The target is UPF0301 protein CFH34_01088 from Alphaproteobacteria, and the sequence shown may be a single domain of it.
Target sequence: MISKNKNNNYFSLEGKFLIASPNMLDSRFSEALIYMISDDTEGSMGIIVNKPALNLDLESFFNNFSKIKKPTNSEYPIHYGGPVEFNKGFILHTNDYETPEEKTFLKNNLVLSSNSRILNDLSTGNGPSKFIVVIGYAGWYSNQLAEELKQNSWLVANMNKKILFSKNYRLKWKNALKSIGIEEQHLQHFKFSNYSGSA
Starting binder, an 81-residue minibinder: MRRRLSPEIEEALEEFERAFDKYLELEYEAKQNPELRKQVEEYGKTATKALLKFMKAMKEQGLNIFDFEDFDELRRRFRRR

In silico complex, binder last:
């Protein structure tokens, strides 16, 4: 169990994975893998990176871009990033994309963007080399994440870009667990021990 | 400003939230009852349709869900909830 230090040494989870415990009862986070964008004493924010919306892909956005006859990346799914602010879409991507548009630099040399220009550039092959498009995000109020960690609702892992950007979305959660030594035979052990809330 | 949406957009967003919550609930239950997999797929399609309807409502009112705000303002807005 990872606990935040209360003796003036705040231990930020920014840039880490949060892995929903196998016994997570909140269906919004069942088997979720979250990349943490911010984490401080006033609250935390993250993006679910392994829950694609079925039958929804970038093609639905590209229909509004009439410049391109044969768009690339049109088959990439749009993901449920979390329950907060469904009116906001974001692109989490690698830091190999130049643009005058505003963007937010994250840990692990990643970038968070939200503008129509990056969608157009993705359709032409001029976007970042790796990306995840999400709608909404996950949030925790002050002390909420710390309490959920104490209750074993989440496990923490270092970010791994191979896991983060894998196109095998269903395996991301299991592979993140493997990265901290938890194998499939251990998963049955968690089914009855924890209850979790979410932001 | 970013926290206030028209009633039409709010209704579409609520429809999506309800449909996706139901889809996630069924997906969770299907782990213990594989016969629910068809219903999971059906509600997944329902949630996707609702999301597309929400996105269309946003566009019809001149709004873009990919309209990046200052990230610090997004954090402040969440903290005020």
């Amino acid at each position: 169990m990872i606990s935040k230090n209360k003796n003036n040494n705040y231990f930020s989870l920014e840039g880490k994975f949060l892995i929903a415990s196998p016994n997570m009862l909140d269906s919004r986070f069942s088997e979720a893998l979250i990349y943490m964008i911010s984490d401080d004493t006033e609250g935390s924010m993250g993006i679910i990176v392994n829950k694609p919306a079925l039958n929804l892909d970038l093609e639905s956005f590209f229909n509004n871009f009439s410049k391109i006859k044969k768009p690339t990346n049109s088959e990439y799914p749009i993901h449920y990033g979390g329950p907060v602010e469904f009116n906001k879409g974001f692109i989490l991507h690698t830091n190999d994309y130049e643009t005058p548009e505003e963007k937010t630099f994250l840990k692990n040399n990643l970038v968070l963007s939200s503008n129509s220009r990056i969608l157009n550039d993705l359709s032409t092959g001029n976007g970042p080399s790796k990306f995840i498009v999400v709608i909404g995000y996950a949030g925790w109020y002050s002390n909420q994440l710390a309490e959920e960690l104490k209750q074993n609702s989440w496990l923490v892992a270092n970010m791994n870009k191979k896991i983060l950007f894998s196109k095998n979305y269903r395996l991301k959660w299991k592979n993140a667990l493997k990265s901290i030594g938890i194998e499939e035979q251990h998963l049955q052990h968690f089914k009855f021990s924890n209850y979790s809330g979410s932001a | 400003m970013r926290r206030r949406l028209s009633p039409e957009i709010e209704e579409a967003l609520e429809e999506f939230e309800r449909a996706f919550d139901k889809y996630l609930e069924l997906e969770y239950e299907a782990k213990q009852n594989p016969e629910l997999r068809k219903q999971v797929e059906e509600y997944g399609k329902t949630a996707t349709k609702a999301l597309l309807k929400f996105m269309k409502a946003m566009k019809e009112q001149g709004l873009n869900i990919f309209d990046f705000e200052d990230f610090d303002e997004l954090r402040r807005r969440f903290r005020r909830r």
Every structure and every binding outcome described here is computed by a structure prediction model; no assay has measured any of them.

The first trial makes the mutation Tyr23 to Leu in the binder's first helix. Tyr23 lies against the target's Leu54, so the mutation swaps a large aromatic side chain for a smaller aliphatic one on a hydrophobic neighbor. By the model, the variant is about as likely to bind as the starting design, which remains the incumbent. Leu23 makes only slight contact with the target's Ala53 and Leu54, and the binder's Thr48 loses its hydrogen bond to the backbone of Leu54. Leucine is still hydrophobic, which may be enough at this spot.

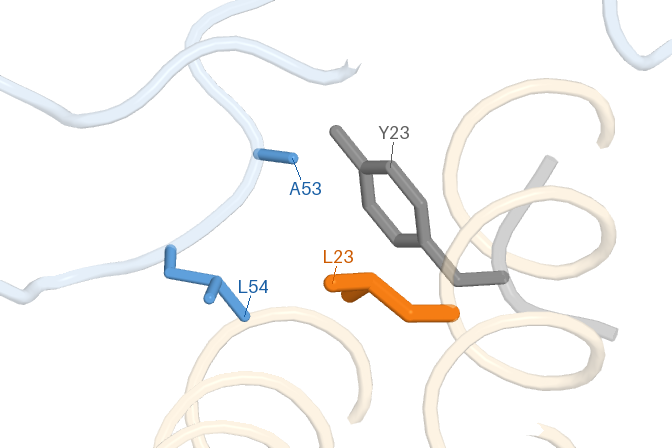
Tyr23 to Leu, with the old side chain in gray, the new one in orange and the target's Ala53 and Leu54 in blue. Only one of the repeated predictions is pictured each time, with dashes for its possible hydrogen bonds; the text follows the consensus of the predictions, so the two can differ.

The second trial turns to the third helix, with Arg77 to Tyr. Arg77 forms a salt bridge with the target's Glu85, and tyrosine would offer an aromatic ring in place of the positive charge. The calculation disfavors the change, and the incumbent stays. Tyr77 finds no lasting partner on the target, and Lys31, far off in the first helix, loses its hydrogen bond to the target's Ser30. A plausible reason is that a bulky ring is poorly suited to this charged patch, where it gains nothing to rest on.

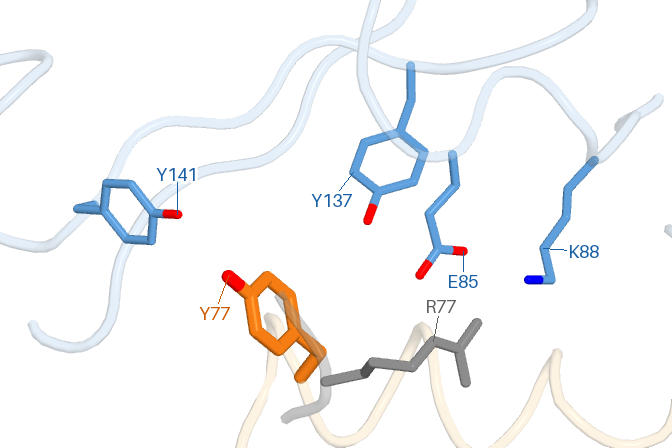
Arg77 to Tyr, shown with the target's Glu85, Lys88, Tyr137 and Tyr141.

Next comes Leu24 to Lys, back in the first helix. Leu24 touches the target's Arg28 and Tyr80, and the mutation puts a positive charge at the end of a long, flexible chain there. This variant is less likely to bind, by the model, so Leu24 is kept. Lys24 still reaches Tyr80 but no longer touches Arg28. Elsewhere, Thr48 loses its hydrogen bond to the backbone of Leu54, and the binder's Phe66 loses contact with Asn115. Two positive charges repel, so lysine is probably a poor neighbor for Arg28.

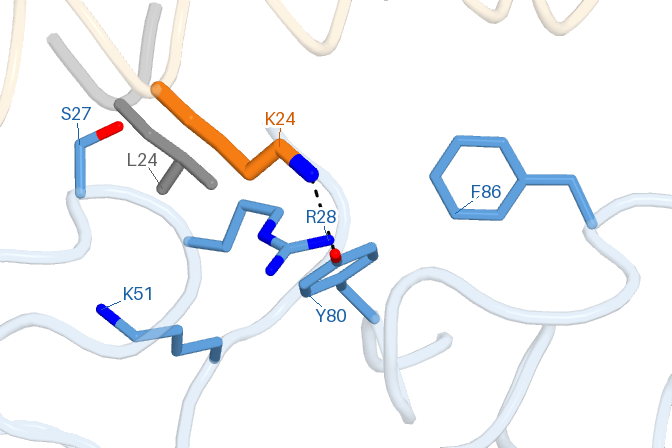
Leu24 to Lys, shown with the target's Ser27, Arg28, Lys51, Tyr80 and Phe86.

The fourth trial moves to the loop before the third helix, with Phe66 to Lys. Phe66 is buried among the target's Phe61, Gly89, Phe90, Ile91, Asn115, Leu119 and Val133, a mostly hydrophobic pocket. The calculation strongly disfavors lysine, and the incumbent is unchanged. The model cannot place the variant with confidence, so there are no new contacts to interpret. The likely reason is that a charged side chain pays a high price for entering a greasy pocket.

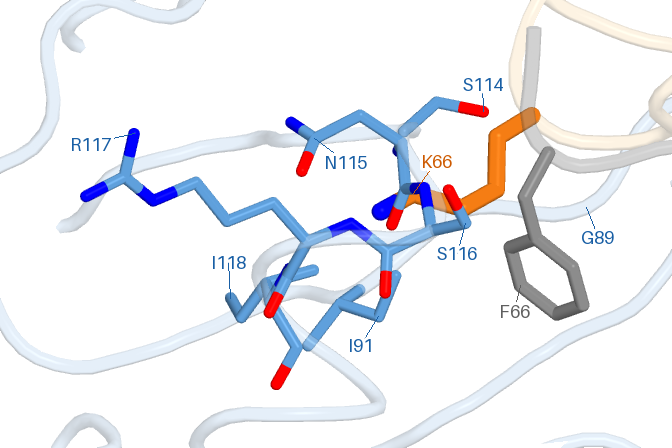
Phe66 to Lys, with the variant laid onto the earlier design's pose, beside the target's Gly89, Ile91, Ser114, Asn115, Ser116, Arg117 and Ile118.

Thr48 to Lys follows, in the second helix. Thr48 hydrogen-bonds to the backbone of the target's Leu54 and also touches Leu54 and Asn55. The outcome is a near tie, and the incumbent keeps Thr48. Lys48 gives up the hydrogen bond and the contact with Asn55 but still lies along Leu54. The long carbon chain of lysine may make up for what the smaller threonine provides.

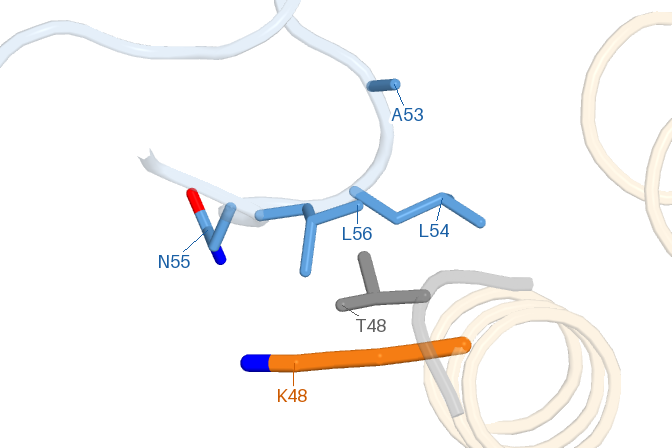
Thr48 to Lys, shown with the target's Ala53, Leu54, Asn55 and Leu56.

The sixth trial is Glu69 to Asp, in the loop near Phe66. Glu69 forms a salt bridge with the target's Lys88; aspartate has the same charge on a shorter side chain. By the model, binding is neither more nor less likely, and the incumbent stands. Asp69 makes no lasting contact with the target, presumably because it is too short to reach Lys88, and Leu74 in the third helix loses its contact with Met45. This one salt bridge seems to contribute little to the prediction.

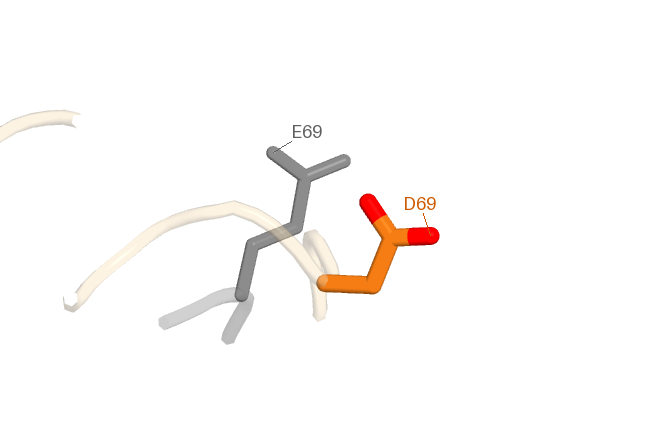
Glu69 to Asp, with the old binder laid onto the new pose and no target residue close enough to be drawn.

Position 66 is tested again in the seventh trial, now with Phe66 to His. The phenylalanine being replaced is the one buried among Phe61, Phe90, Ile91, Leu119 and Val133 of the target. Histidine keeps an aromatic ring but makes it smaller and more polar. The variant is much less likely to bind, by the model, and is dropped. Once more there is no reliable placement from which to read contacts. It appears that an aromatic ring is not sufficient here, and that polarity is costly in this pocket.

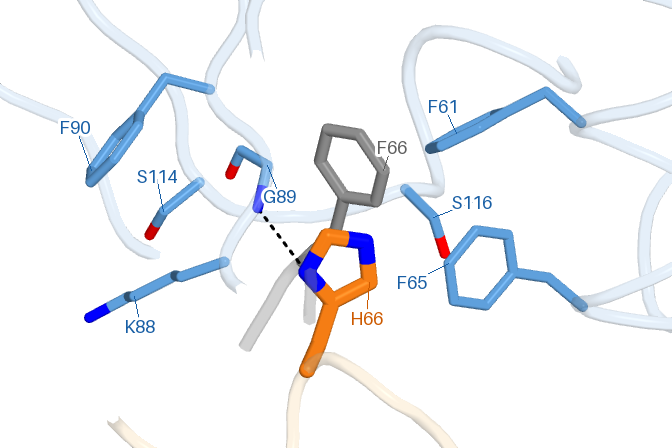
Phe66 to His, shown with the target's Phe61, Phe65, Lys88, Gly89, Phe90, Ser114 and Ser116.

The eighth trial revisits position 77 with Arg77 to Ala, which removes the partner of the target's Glu85 and puts almost nothing in its place. The calculation neither favors nor disfavors it, so Arg77 remains. Ala77 touches nothing on the target. Leu24 loses Arg28, Lys31 loses its hydrogen bond to Ser30, and Leu74 trades Met45 for Lys88. Since alanine also gives up the salt bridge, the loss of that bridge cannot by itself explain the poorer result with tyrosine; the bulk of the ring is the likelier problem.

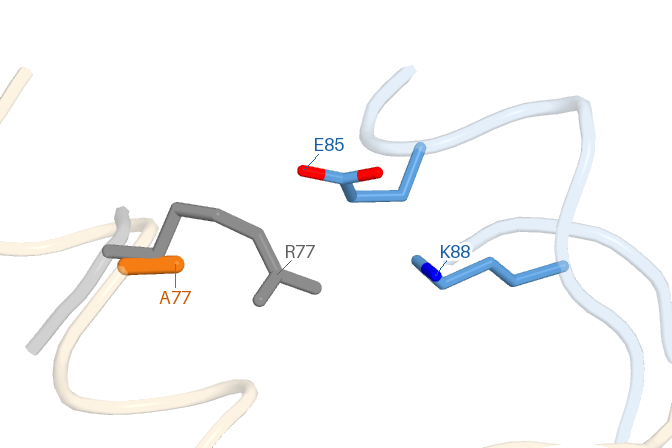
Arg77 to Ala, shown with the target's Glu85 and Lys88.

Leu5 to Lys is next, in the loop at the start of the binder. Leu5 only grazes the target's Asn87. The model rates the variant level with the incumbent, which carries on unaltered. Lys5 has no lasting contact with the target. At a distance, Arg81 gains a hydrogen bond to Tyr141, while Phe66 loses its contact with Phe90. A residue at the margin of the interface probably has little influence either way.

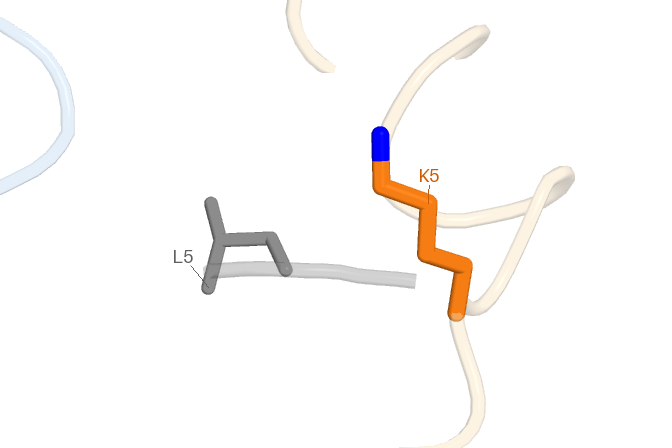
Leu5 to Lys, with the old binder laid onto the new pose and no target residue close enough to be drawn.

The tenth trial makes a gentler mutation in the pocket, Phe66 to Met. Both side chains are hydrophobic, but methionine is flexible and has no ring to set against Phe61, Phe90 and the pocket's other residues. The variant is less likely to bind, by the model, though the penalty is smaller than with lysine or histidine. Phe66 stays. Met66 keeps every listed neighbor except Val133 and adds a backbone-to-backbone hydrogen bond with Asn115. Hydrophobic character seems to be needed here, with the aromatic ring filling the pocket better still.

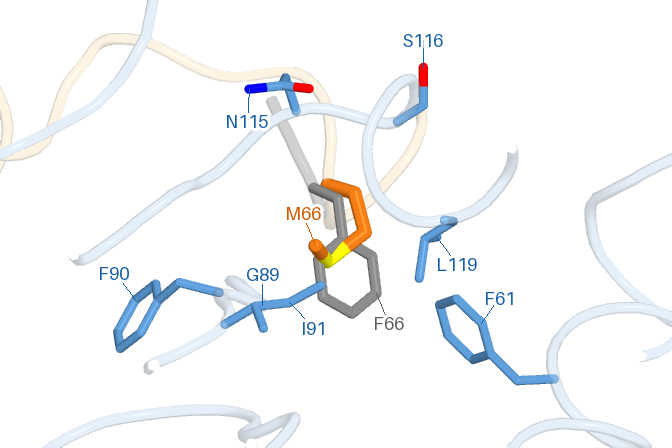
Phe66 to Met, shown with the target's Phe61, Gly89, Phe90, Ile91, Asn115, Ser116 and Leu119.

Lys59 to Leu comes next, at the end of the second helix. Lys59 hydrogen-bonds to the target's Asn64, a contact that leucine cannot make. The two designs come out about equal, and the incumbent is retained. Leu59 rests on Phe65 instead, and Phe66 loses Asn115. A polar contact has been exchanged for a hydrophobic one, and the two may roughly balance.

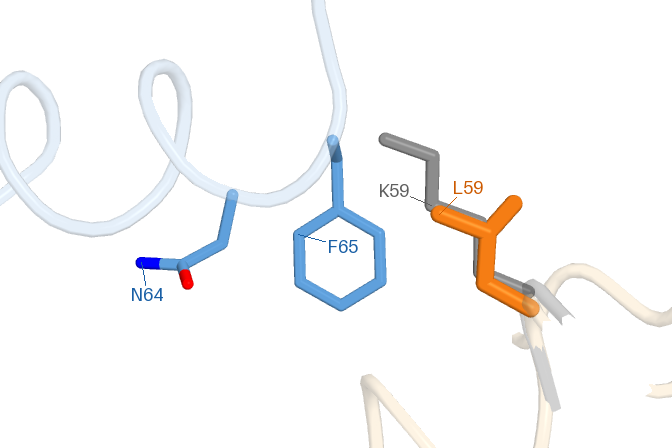
Lys59 to Leu, shown with the target's Asn64 and Phe65.

The twelfth trial is Phe68 to Gln, in the loop leading into the third helix. The ring of Phe68 touches the target's Phe90, Glu102 and Ser114, and its backbone pairs with that of Ser114. Again the calculation shows no real preference, and Phe68 stays. Gln68 keeps the backbone pairing and gains a hydrogen bond to Lys88. Phe66 exchanges Asn115 for Phe65, and Leu74 loses Met45. The ring can evidently be given up without a predicted cost, perhaps because the polar side chain finds a partner of its own.

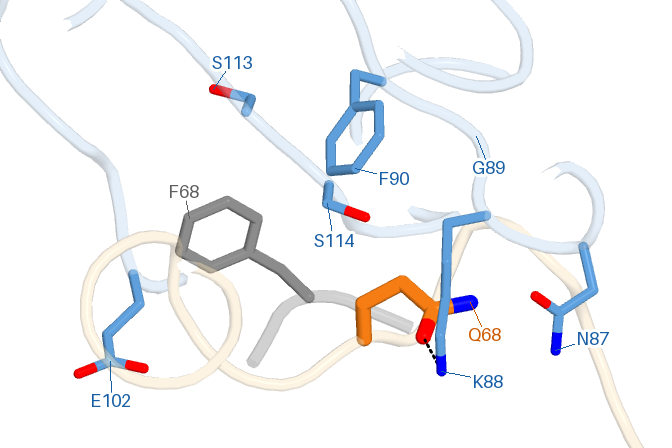
Phe68 to Gln, shown with the target's Asn87, Lys88, Gly89, Phe90, Glu102, Ser113 and Ser114.

In the second helix, Leu52 to Lys is tried next. Leu52 sits against the target's Leu56, one hydrophobic side chain on another. The model sees no clear difference, and the incumbent continues. Lys52 has only a faint contact with Leu56, and neighboring Leu51 loses Ile135. A long lysine can often point its charge toward water, which may be why the change is tolerated.

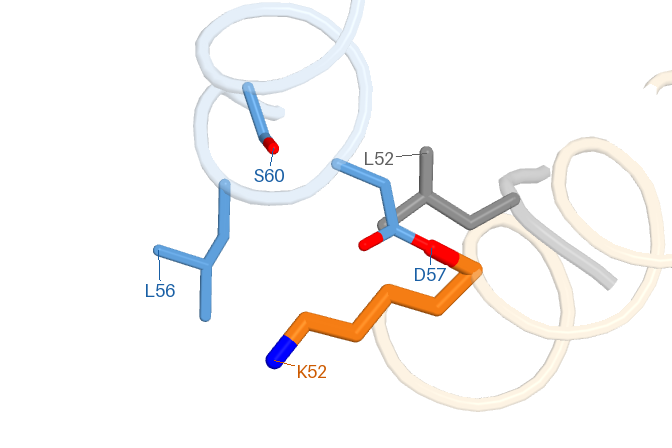
Leu52 to Lys, shown with the target's Leu56, Asp57 and Ser60.

The fourteenth trial takes position 68 further, with Phe68 to Gly. This removes the whole side chain, and with it the contacts to Phe90 and Glu102. The variant is more likely to bind, by the model, and becomes the new incumbent, so Gly68 is carried forward. The backbone pairing with Ser114 survives. Ile65 gains contact with Gly89, and Asp67 forms a salt bridge with Lys88, while Tyr23 loses Leu54 and Thr48 its hydrogen bond there. The large hydrophobic ring was probably not earning its place beside the charged Glu102.

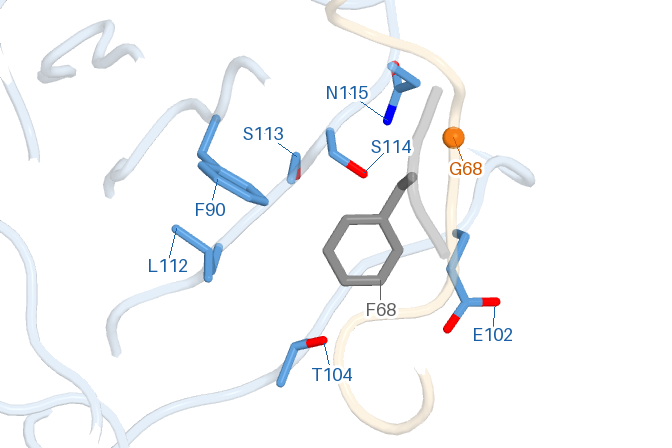
Phe68 to Gly, shown with the target's Phe90, Glu102, Thr104, Leu112, Ser113, Ser114 and Asn115.

With Gly68 in place, the next trial is Phe71 to Met in the third helix. Phe71 nestles among the target's Ile37, Met45, Thr104 and Leu112. The prediction hardly moves, and Phe71 is kept. Met71 touches the same four residues. Unlike position 66, this site appears to accept either hydrophobic side chain.

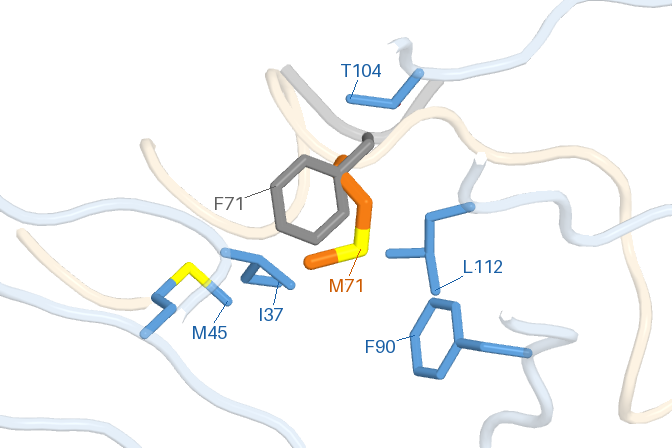
Phe71 to Met, shown with the target's Ile37, Met45, Phe90, Thr104 and Leu112.

The sixteenth trial is Glu17 to Ile, in the first helix. Glu17 lies against the target's Phe86, and isoleucine would offer that ring a hydrophobic partner instead of a charged one. Even so, the calculation puts the two level, and the incumbent keeps Glu17. Ile17 still touches Phe86. Lys59 gains Asn64, but Ile65 loses Lys88 and Gly89. The contacts do not show which of these shifts matters, if any.

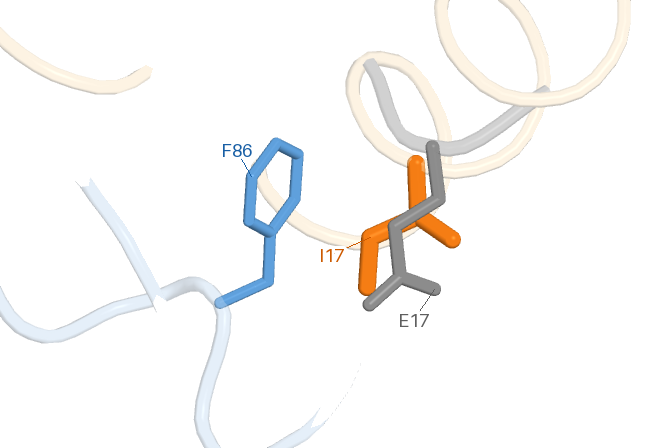
Glu17 to Ile, shown with the target's Phe86.

One residue along the same helix, the next mutation is Phe16 to His. Phe16 also rests on the target's Phe86, and histidine keeps a ring there while adding polarity. The calculation favors this change, and His16 joins Gly68 in the new incumbent. His16 stays on Phe86. Farther away, Tyr23 regains Leu54, and Lys59 touches Asn64 and hydrogen-bonds to the backbone of Asn63. A more polar ring may suit a site at the edge of the interface, though the distant gains could also play a part.

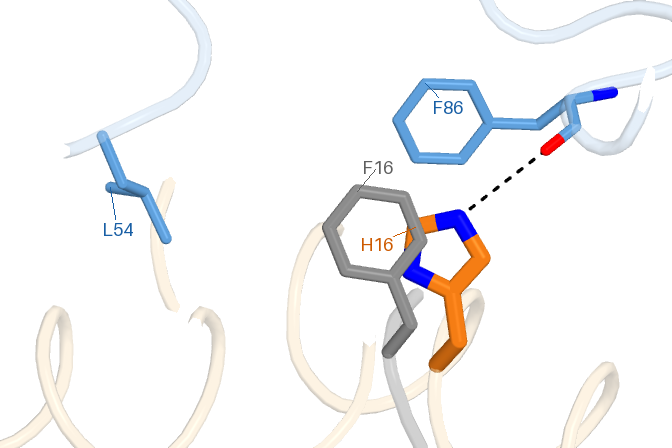
Phe16 to His, shown with the target's Leu54 and Phe86.

The eighteenth trial, Phe20 to Tyr, is made on the design carrying Gly68 and His16. Phe20 touches the target's Ala53, Tyr80 and Phe86, and tyrosine adds a hydroxyl group to the same ring. The variant is more likely to bind, by the model, and replaces the incumbent. Tyr20 keeps Tyr80 and Phe86 but lets go of Ala53. His16 now reaches Tyr80, and Tyr28 hydrogen-bonds to the backbone of Met24, while Leu24 loses Tyr80. The binder's Asp70 also no longer sits close to the like-charged Glu102. A plausible reading is that the ring still does its work while the hydroxyl adds welcome polarity.

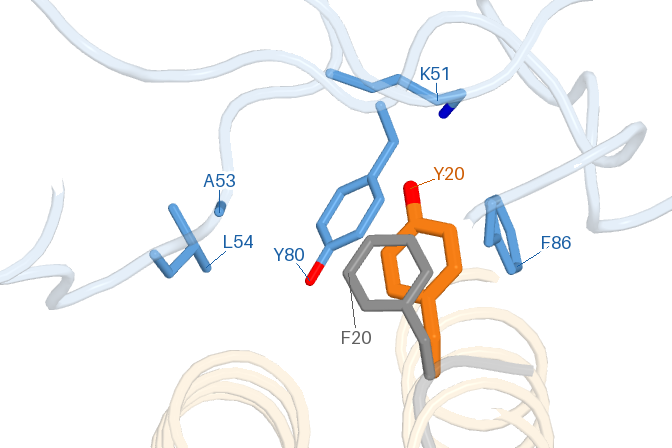
Phe20 to Tyr, shown with the target's Lys51, Ala53, Leu54, Tyr80 and Phe86.

The trials end here, and this design is the overall best. It differs from the start by Phe16 to His, Phe20 to Tyr and Phe68 to Gly, and the model rates it far more likely to bind than the starting design.
Final binder: MRRRLSPEIEEALEEHERAYDKYLELEYEAKQNPELRKQVEEYGKTATKALLKFMKAMKEQGLNIFDGEDFDELRRRFRRR

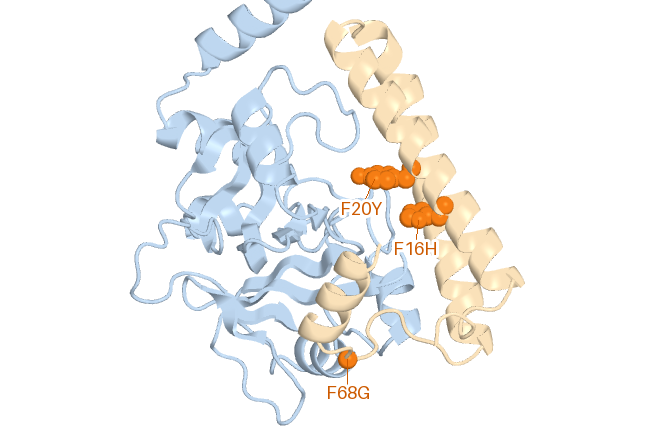
The whole final complex, with the target in pale blue, the binder in pale orange, and the side chains at positions 16, 20 and 68 as orange spheres.

What the predictions favor on this target begins with the pocket formed by Phe61, Gly89, Phe90, Ile91, Leu119 and Val133. The binder should fill it with phenylalanine at position 66. Methionine is a weaker substitute, and lysine and histidine are strongly disfavored. Leu24, near Arg28, should stay hydrophobic, or at least not become lysine.

Against Tyr80 and Phe86, the first helix does best with rings that carry some polarity: histidine at 16 and tyrosine at 20. Each is favored over phenylalanine in its own trial, although contacts elsewhere shift as well. At position 68, beside Ser114 and Glu102, a large side chain is unnecessary. Glycine is favored, glutamine is merely tolerated, and the backbone pairing with Ser114 persists in both.

Position 77, near Glu85, accepts arginine or alanine but not the bulk of tyrosine. Position 71 takes phenylalanine or methionine among Ile37, Met45, Thr104 and Leu112. The single changes tried at positions 5, 17, 23, 48, 52, 59 and 69 make little predicted difference, so these sites offer some freedom, though only one alternative was tested at each.

Other contacts in the final model remain untested by mutation. Phe78 sits among Val84, Tyr137, Gly139, Trp140 and Tyr141, and Arg79 forms salt bridges with Asp40 and Glu42. They look worth keeping, but that rests on the modelled contacts alone. The things to avoid are charge or polarity in the position 66 pocket, a lysine facing Arg28, and a bulky ring where it finds no partner.